Researcher: The binder covers a stretch of strands, a neighbouring helix and the C-terminal tail of a DUF4258 domain-containing protein from Ureaplasma diversum.

Target: MSYYGIIKYKLTDHAISRLKQREPKFKDMSNIMISAHINQRLNNIRPAYTDTNGYLVYIDPYNHGYSFLINQDNIVITYTKRSINKGDFYAKRRW

Starting minibinder, 92 residues: NNARRDRRRMIRLLRQMERVLVRLLRRLGLEGAAAAVAAGAGGNSDAQMARRFRRIKRYTDRLAQETDDPDVDVLFFLLDEYRAVLARYRAN

Here is the predicted structure of the unmutated complex.
Amino acid sequence: MSYYGIIKYKLTDHAISRLKQREPKFKDMSNIMISAHINQRLNNIRPAYTDTNGYLVYIDPYNHGYSFLINQDNIVITYTKRSINKGDFYAKRRW
Amino acid sequence: NNARRDRRRMIRLLRQMERVLVRLLRRLGLEGAAAAVAAGAGGNSDAQMARRFRRIKRYTDRLAQETDDPDVDVLFFLLDEYRAVLARYRAN
């Protein structure tokens, strides 16, 4: 039984993958450990705003350059950069 | 039973994915691809819905290799939701 870590938010596989990309320490953690850690970050904050898709944007309190995107059912869709500079587009072949 | 509800949810998910995908393609300057997705939207027969899903998945898979825009992850999430609803629909 674990008292310490209310699990309110459910992480998708894509969100876990993004977390591992951006914070290498998660690469050595189980998905259960990642979930507990991220829930600890999220349980004490409120969403900063709602995006154009209607998803809640939570600023990561440990990395202000990044945000969690969370739907109304508390599913963590992804972990993404907050900056206005999106990744460059590199088409590998003509569209 | 709940088959009609599941079918309505599948239709709604396709429309949502197409809106996200069109917006993303336009933002990336891919106007021809955006027009193709928009023109293909609107049919709700089983065959039409399957073609819409396959196109959305094909474009999303390619975009995942060419941009890190978070709408790619939104599309993957919606594609997974669609597959889950489709599995329930077929079980009924």

How do they meet?

Modeller: All structures and outcomes here are computed, not measured. The binder's first three helices gather around the target's tail, and its fourth lies across the target's strands and helix. Each step edits the binder, starting from the reference, the best design so far.

Researcher: I need binding at least as good as the reference's. Does L28D clear that bar?

Modeller: No, it is predicted to fall far short. Binder Leu28, in helix 1, rests against target Phe89. Aspartate only grazes that ring, and binder Leu30 loses it too. A charge probably suits this greasy patch poorly.

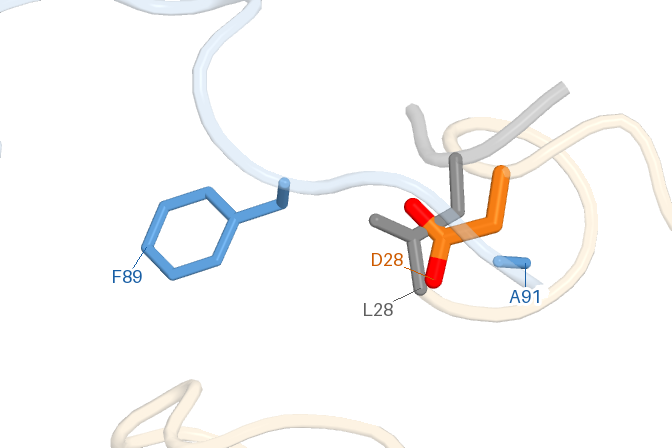
L28D near target Phe89 and Ala91, with the old side chain gray, the new one orange and target residues blue. Dashes in these pictures mark polar contacts in a single prediction; some don't hold up in repeat predictions, and the text doesn't count them.

Researcher: Is E66L a stronger or weaker binder than the reference?

Modeller: Weaker, in the model. Binder Glu66, in helix 3, lies along target Phe89 to Ala91 and hydrogen-bonds to Trp95 and the backbones of Tyr90 and Lys92. Leucine keeps only nonpolar contact with Ala91 and Trp95, suggesting those bonds help hold the tail.

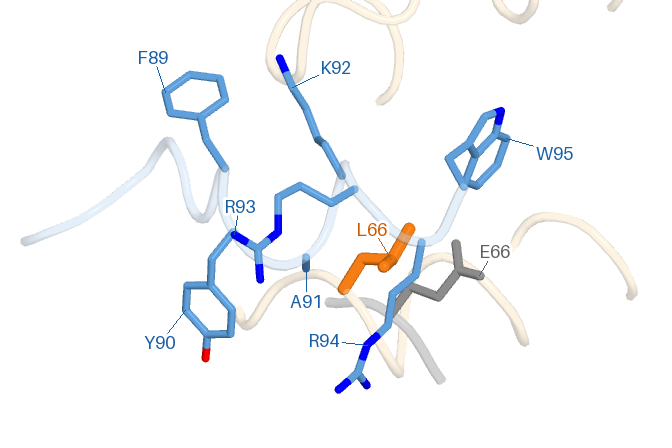
E66L beside target residues Phe89 to Trp95.

Researcher: After L30W, does the binder hold the target more or less avidly?

Modeller: Less avidly, the prediction suggests. Binder Leu30, in a loop, touches both Phe89 and Trp95 of the target. Tryptophan makes no lasting contact, and binder Leu25 and Ala33 lose Trp95, so it may be too bulky.

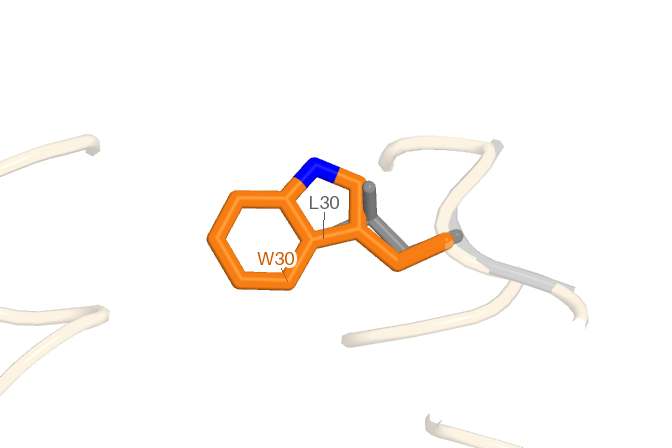
L30W, with the old binder laid onto the new pose and no target residue close enough to draw.

Researcher: Would you keep R62Y/F77M or drop it?

Modeller: Drop it; predicted binding suffers badly. Binder Arg62, in helix 3, hydrogen-bonds to the backbone of target Arg93 and Arg94 and leans on Trp95. Binder Phe77, in helix 4, covers target Thr12, Ile75 and Ile77. The variant cannot be placed reliably, and neither edit can be singled out.

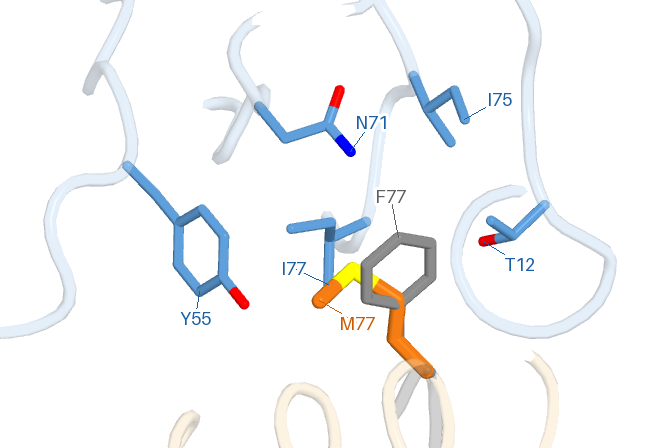
F77M laid onto the earlier pose, near target Thr12, Tyr55, Ile75 and Ile77.

Researcher: Is E66I/D69E harmful or helpful?

Modeller: Very harmful, by prediction. Isoleucine at binder position 66 retains only target Trp95, without glutamate's hydrogen bonds. Binder loop residue 69 goes from brushing target Lys86 to no stable contact. The loss echoes E66L, though either edit could contribute.

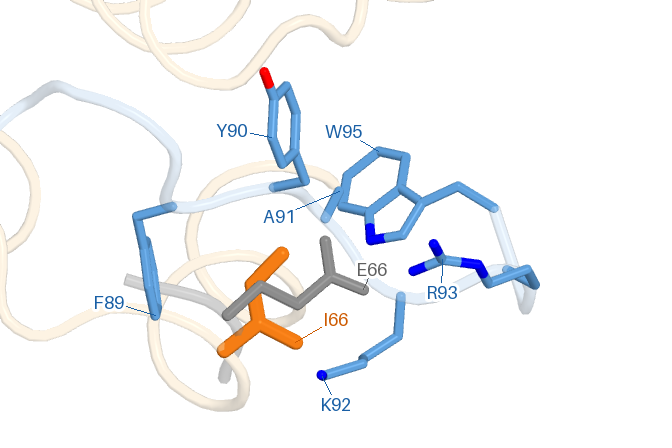
E66I beside target Phe89 to Arg93 and Trp95.

Researcher: Does R27S at least equal the reference?

Modeller: Yes, it roughly matches it in predicted binding. Neither arginine nor serine at this helix 1 position engages the target steadily, which probably explains the indifference. The reference keeps its arginine.

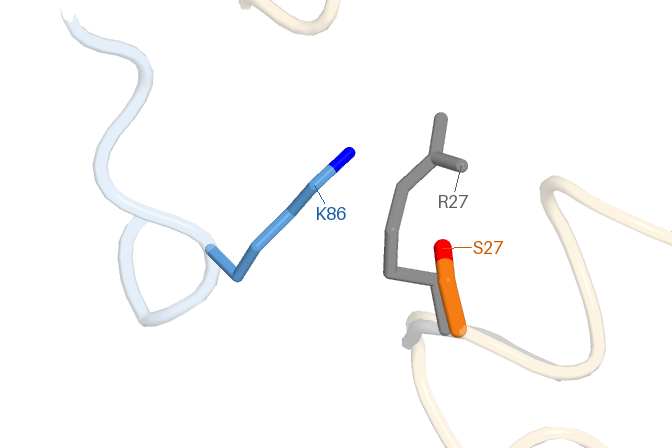
R27S with target Lys86.

Researcher: Is L25P/D68E stronger or weaker?

Modeller: Weaker, as computed. Binder Asp68, in a loop, only skims target Arg22 and Gly87, whereas glutamate forms salt bridges with Arg22 and Lys92. But proline at binder position 25 gives up leucine's contact with target Trp95 and may disturb helix 1. The new bridges do not rescue the pair.

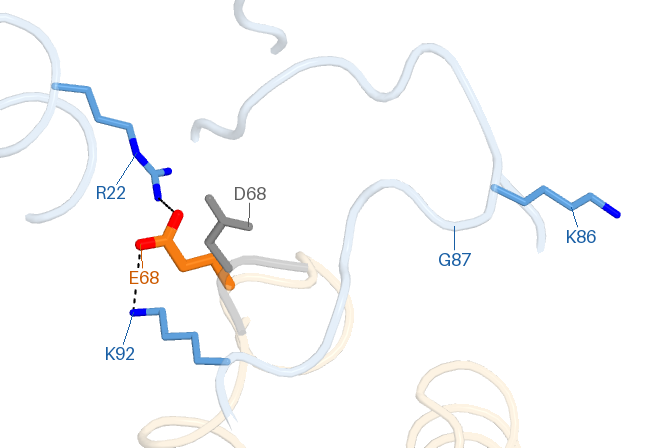
D68E among target Arg22, Lys86, Gly87 and Lys92.

Researcher: Does R62S/E66D bind more or less avidly?

Modeller: Much less avidly, the model suggests. Both shortened residues lose hold of the target's tail, and binder Ala33 and Tyr59 lose target Trp95. Aspartate preserves glutamate's charge, so reach may matter, though the edits are not separated.

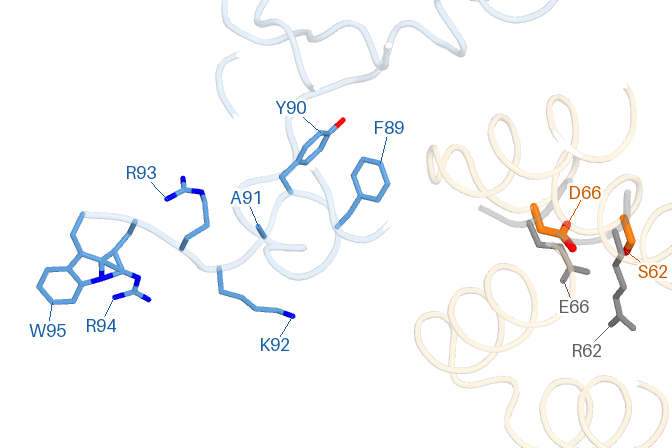
R62S/E66D alongside target Phe89 to Trp95.

Researcher: Keep or drop R62I/F76M?

Modeller: Drop it; expected binding falls sharply. Isoleucine cannot supply binder Arg62's hydrogen bonds and loses the tail. In helix 4, methionine only grazes target His14, which binder Phe76 rests against. Both ends of the interface lose contact, so the blame is unclear.

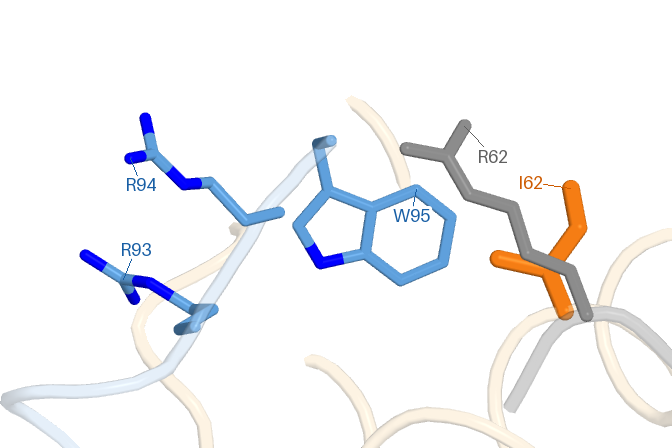
R62I near target Arg93, Arg94 and Trp95.

Researcher: Does D68S harm or help?

Modeller: It helps, by prediction, and becomes the reference. Serine merely brushes target Asp88, in place of Arg22 and Gly87. Elsewhere, binder Arg23 gains a hydrogen bond to target Thr52, binder Pro70 meets target Ser83, and binder Asp73 trades a bond to target Thr78 for one to His14. The loop may let the binder settle differently; serine's own contact explains little.

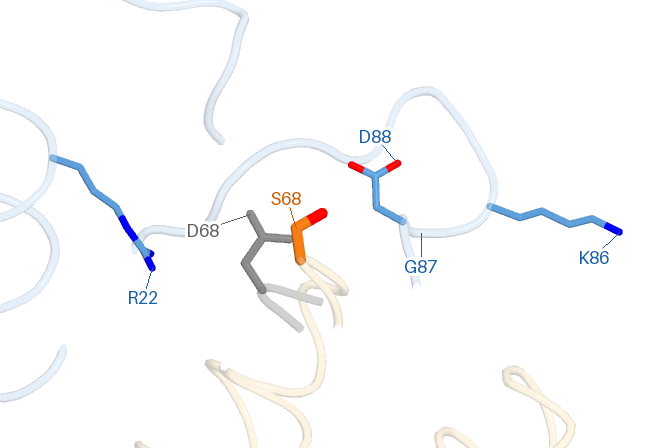
D68S near target Arg22, Lys86, Gly87 and Asp88.

Researcher: Does F76S/F77Y clear the new bar?

Modeller: Yes, it is predicted to surpass it, and both edits carry forward. Binder Phe76 by now only skims target His14 and Arg18, while serine hydrogen-bonds to Arg18. Binder Tyr77 keeps phenylalanine's contacts with target Thr12, His14 and Ile77. A small polar group plausibly suits that arginine, but the credit belongs to the pair.

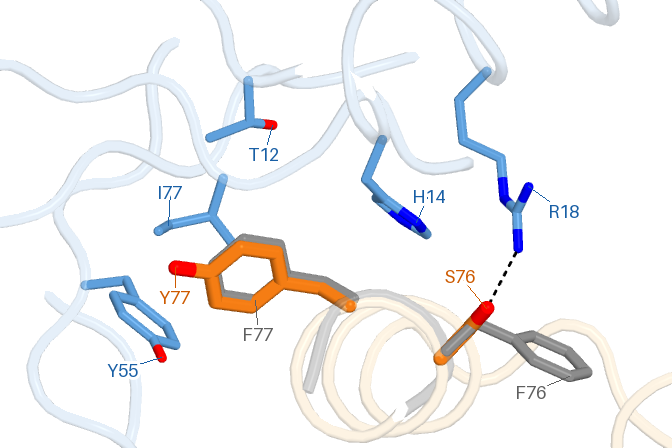
F76S/F77Y with target Thr12, His14, Arg18, Tyr55 and Ile77.

Researcher: Is L30I/L78E stronger or weaker than that reference?

Modeller: Far weaker in the model. Binder Ile30 still touches target Phe89 and Trp95, and binder Glu78, in helix 4, hydrogen-bonds to target Tyr55, which leucine only grazed. These contacts do not explain the loss.

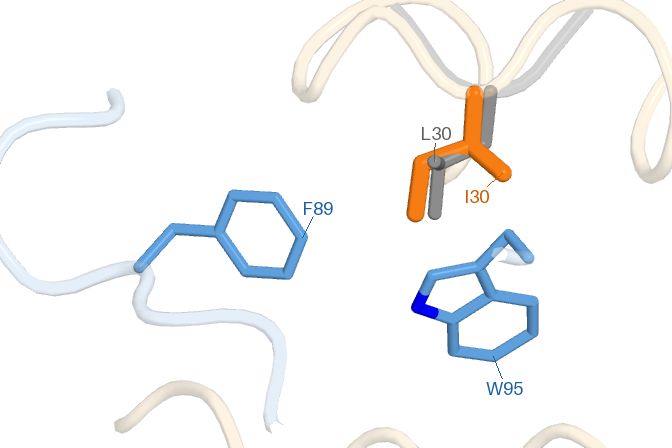
L30I with target Phe89 and Trp95.

Researcher: After L28V/D73R, is binding more or less avid?

Modeller: Far less, as predicted, with no trustworthy placement. In the reference, binder Asp73, in helix 4, forms salt bridges with target Arg18 and Arg22 and hydrogen-bonds to Thr80. Arginine would probably be repelled there, and valine also shortens the side chain facing target Phe89.

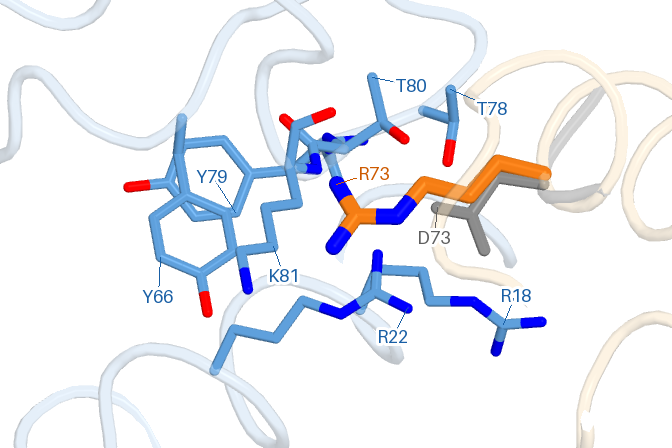
D73R laid onto the earlier pose, near target Arg18, Arg22 and Thr78 to Lys81.

Researcher: Would you keep Q65D/Y77T?

Modeller: Drop it; modelled binding suffers greatly, and the arrangement is uncertain. Binder Gln65, in helix 3, has only a glancing contact with target Lys92. Threonine removes the binder ring covering target Thr12, His14 and Ile77, the likelier cause, though unproven.

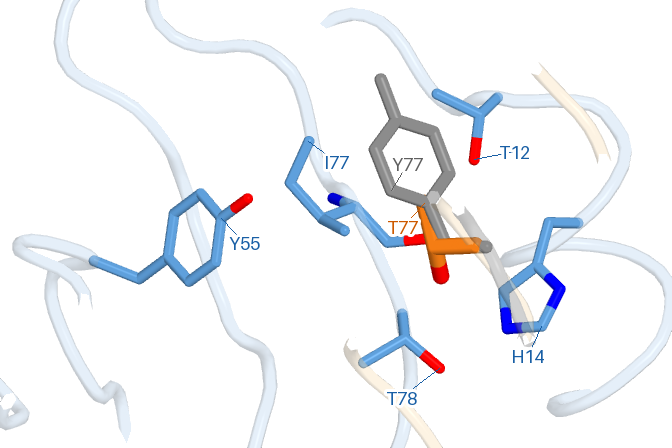
Y77T laid onto the earlier pose, near target Thr12, His14, Tyr55, Ile77 and Thr78.

Researcher: Is Q16I/V20K harmful or helpful?

Modeller: Very harmful, the model indicates. In helix 1, isoleucine loses binder Gln16's light contact with target Tyr55. Binder Lys20 hydrogen-bonds to target Asn53, which valine only brushed, but binder Arg23 loses its bonds to Thr52 and Asn53. Lysine may be displacing it.

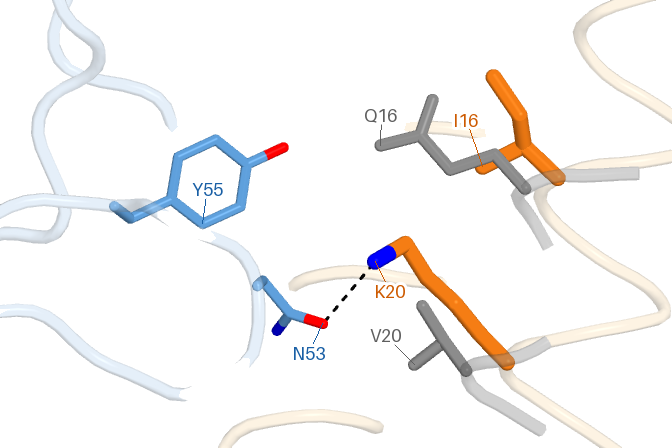
Q16I/V20K with target Asn53 and Tyr55.

Researcher: Does E66K/D71H meet the bar?

Modeller: No, it is expected to fall far short. Histidine at binder position 71, in helix 4, replaces an aspartate uncomfortably near target Asp51 and hydrogen-bonds to both Asp51 and Asn53. But binder Lys66 only skims target Asp88 and Arg94, losing glutamate's network. That loss probably dominates, given E66L.

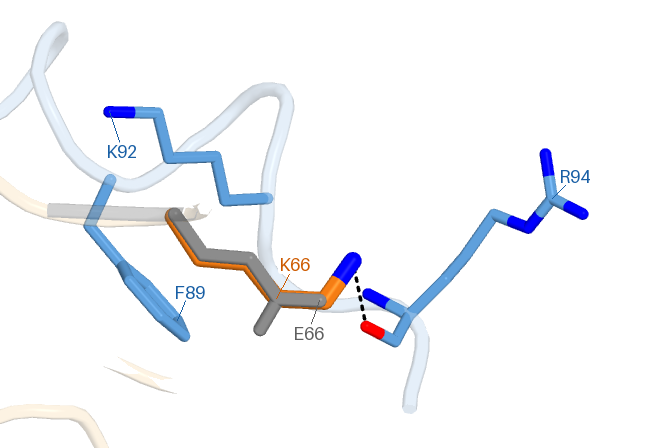
E66K, with the old binder laid onto the new pose, near target Phe89, Lys92 and Arg94.

Researcher: Is L28W stronger or weaker?

Modeller: Weaker, by prediction. Tryptophan still meets target Phe89, but binder Arg62 loses its hold on target Arg93. The larger ring may shift the tail.

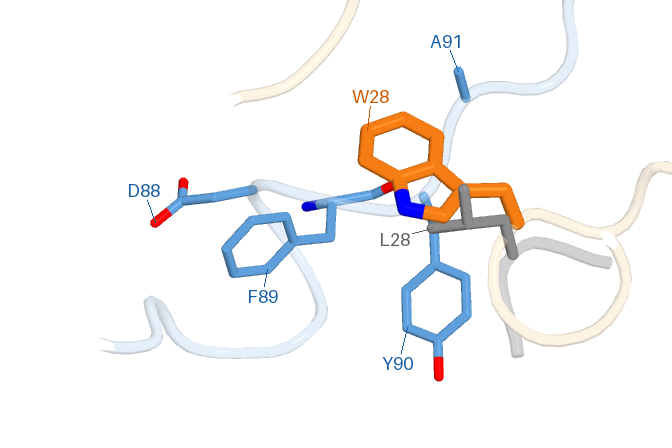
L28W beside target Asp88 to Ala91.

Researcher: Does V20N bind more or less avidly?

Modeller: Less avidly, the model suggests. Asparagine hydrogen-bonds to target Asn53, while binder Thr67 loses its bond to the backbone of target Asp88. The cause is unclear, but as with lysine, a new bond here brings no predicted gain.

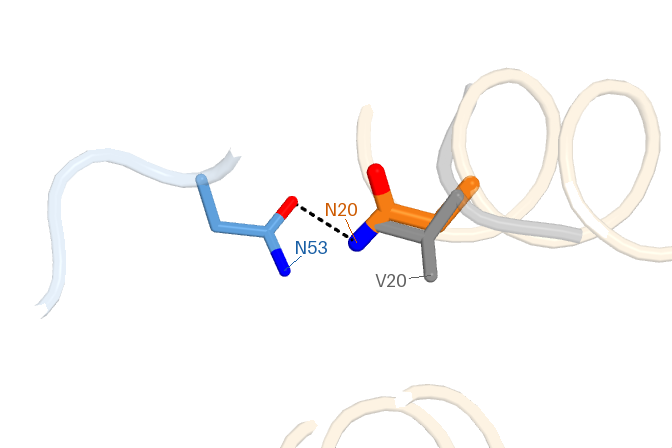
V20N with target Asn53.

Researcher: Which design comes out best?

Modeller: The one carrying D68S/F76S/F77Y, with a confidently modelled interface and far better predicted binding than the start.

Final design: NNARRDRRRMIRLLRQMERVLVRLLRRLGLEGAAAAVAAGAGGNSDAQMARRFRRIKRYTDRLAQETSDPDVDVLSYLLDEYRAVLARYRAN

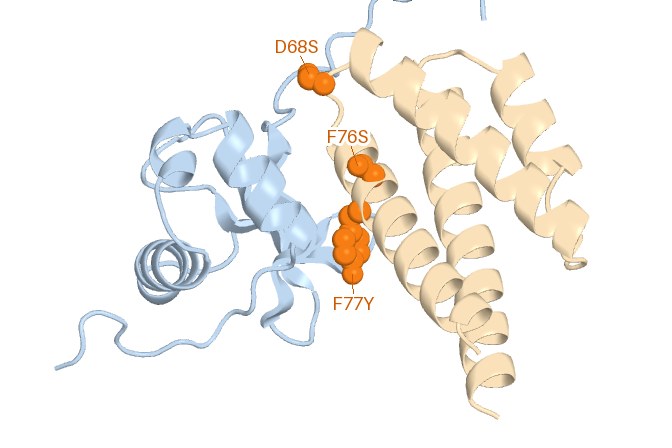
The final complex, with the target pale blue, the binder pale orange and side chains that differ from the start as orange spheres.

Researcher: What does this target want from a binder?

Modeller: The predictions favor enclosing the target's Phe89 and Trp95 with moderate-sized nonpolar side chains, here binder Leu25, Leu28 and Leu30, while the long, polar Arg62 and Glu66 bond to the tail's backbone. On helix 4, they favor an acid at binder position 73 facing target Arg18 and Arg22, and a small polar residue at 76 paired with an aromatic at 77. Serine is preferred to aspartate at binder position 68, and binder Arg23 supplies bonds to target Thr52 and Asn53.

They disfavor charge at binder position 28, tryptophan at 28 or 30, and polar replacements for Val20. Every variant replacing binder Arg62 or Glu66 is predicted to bind more weakly, and an added hydrogen bond or salt bridge is no guarantee of improvement.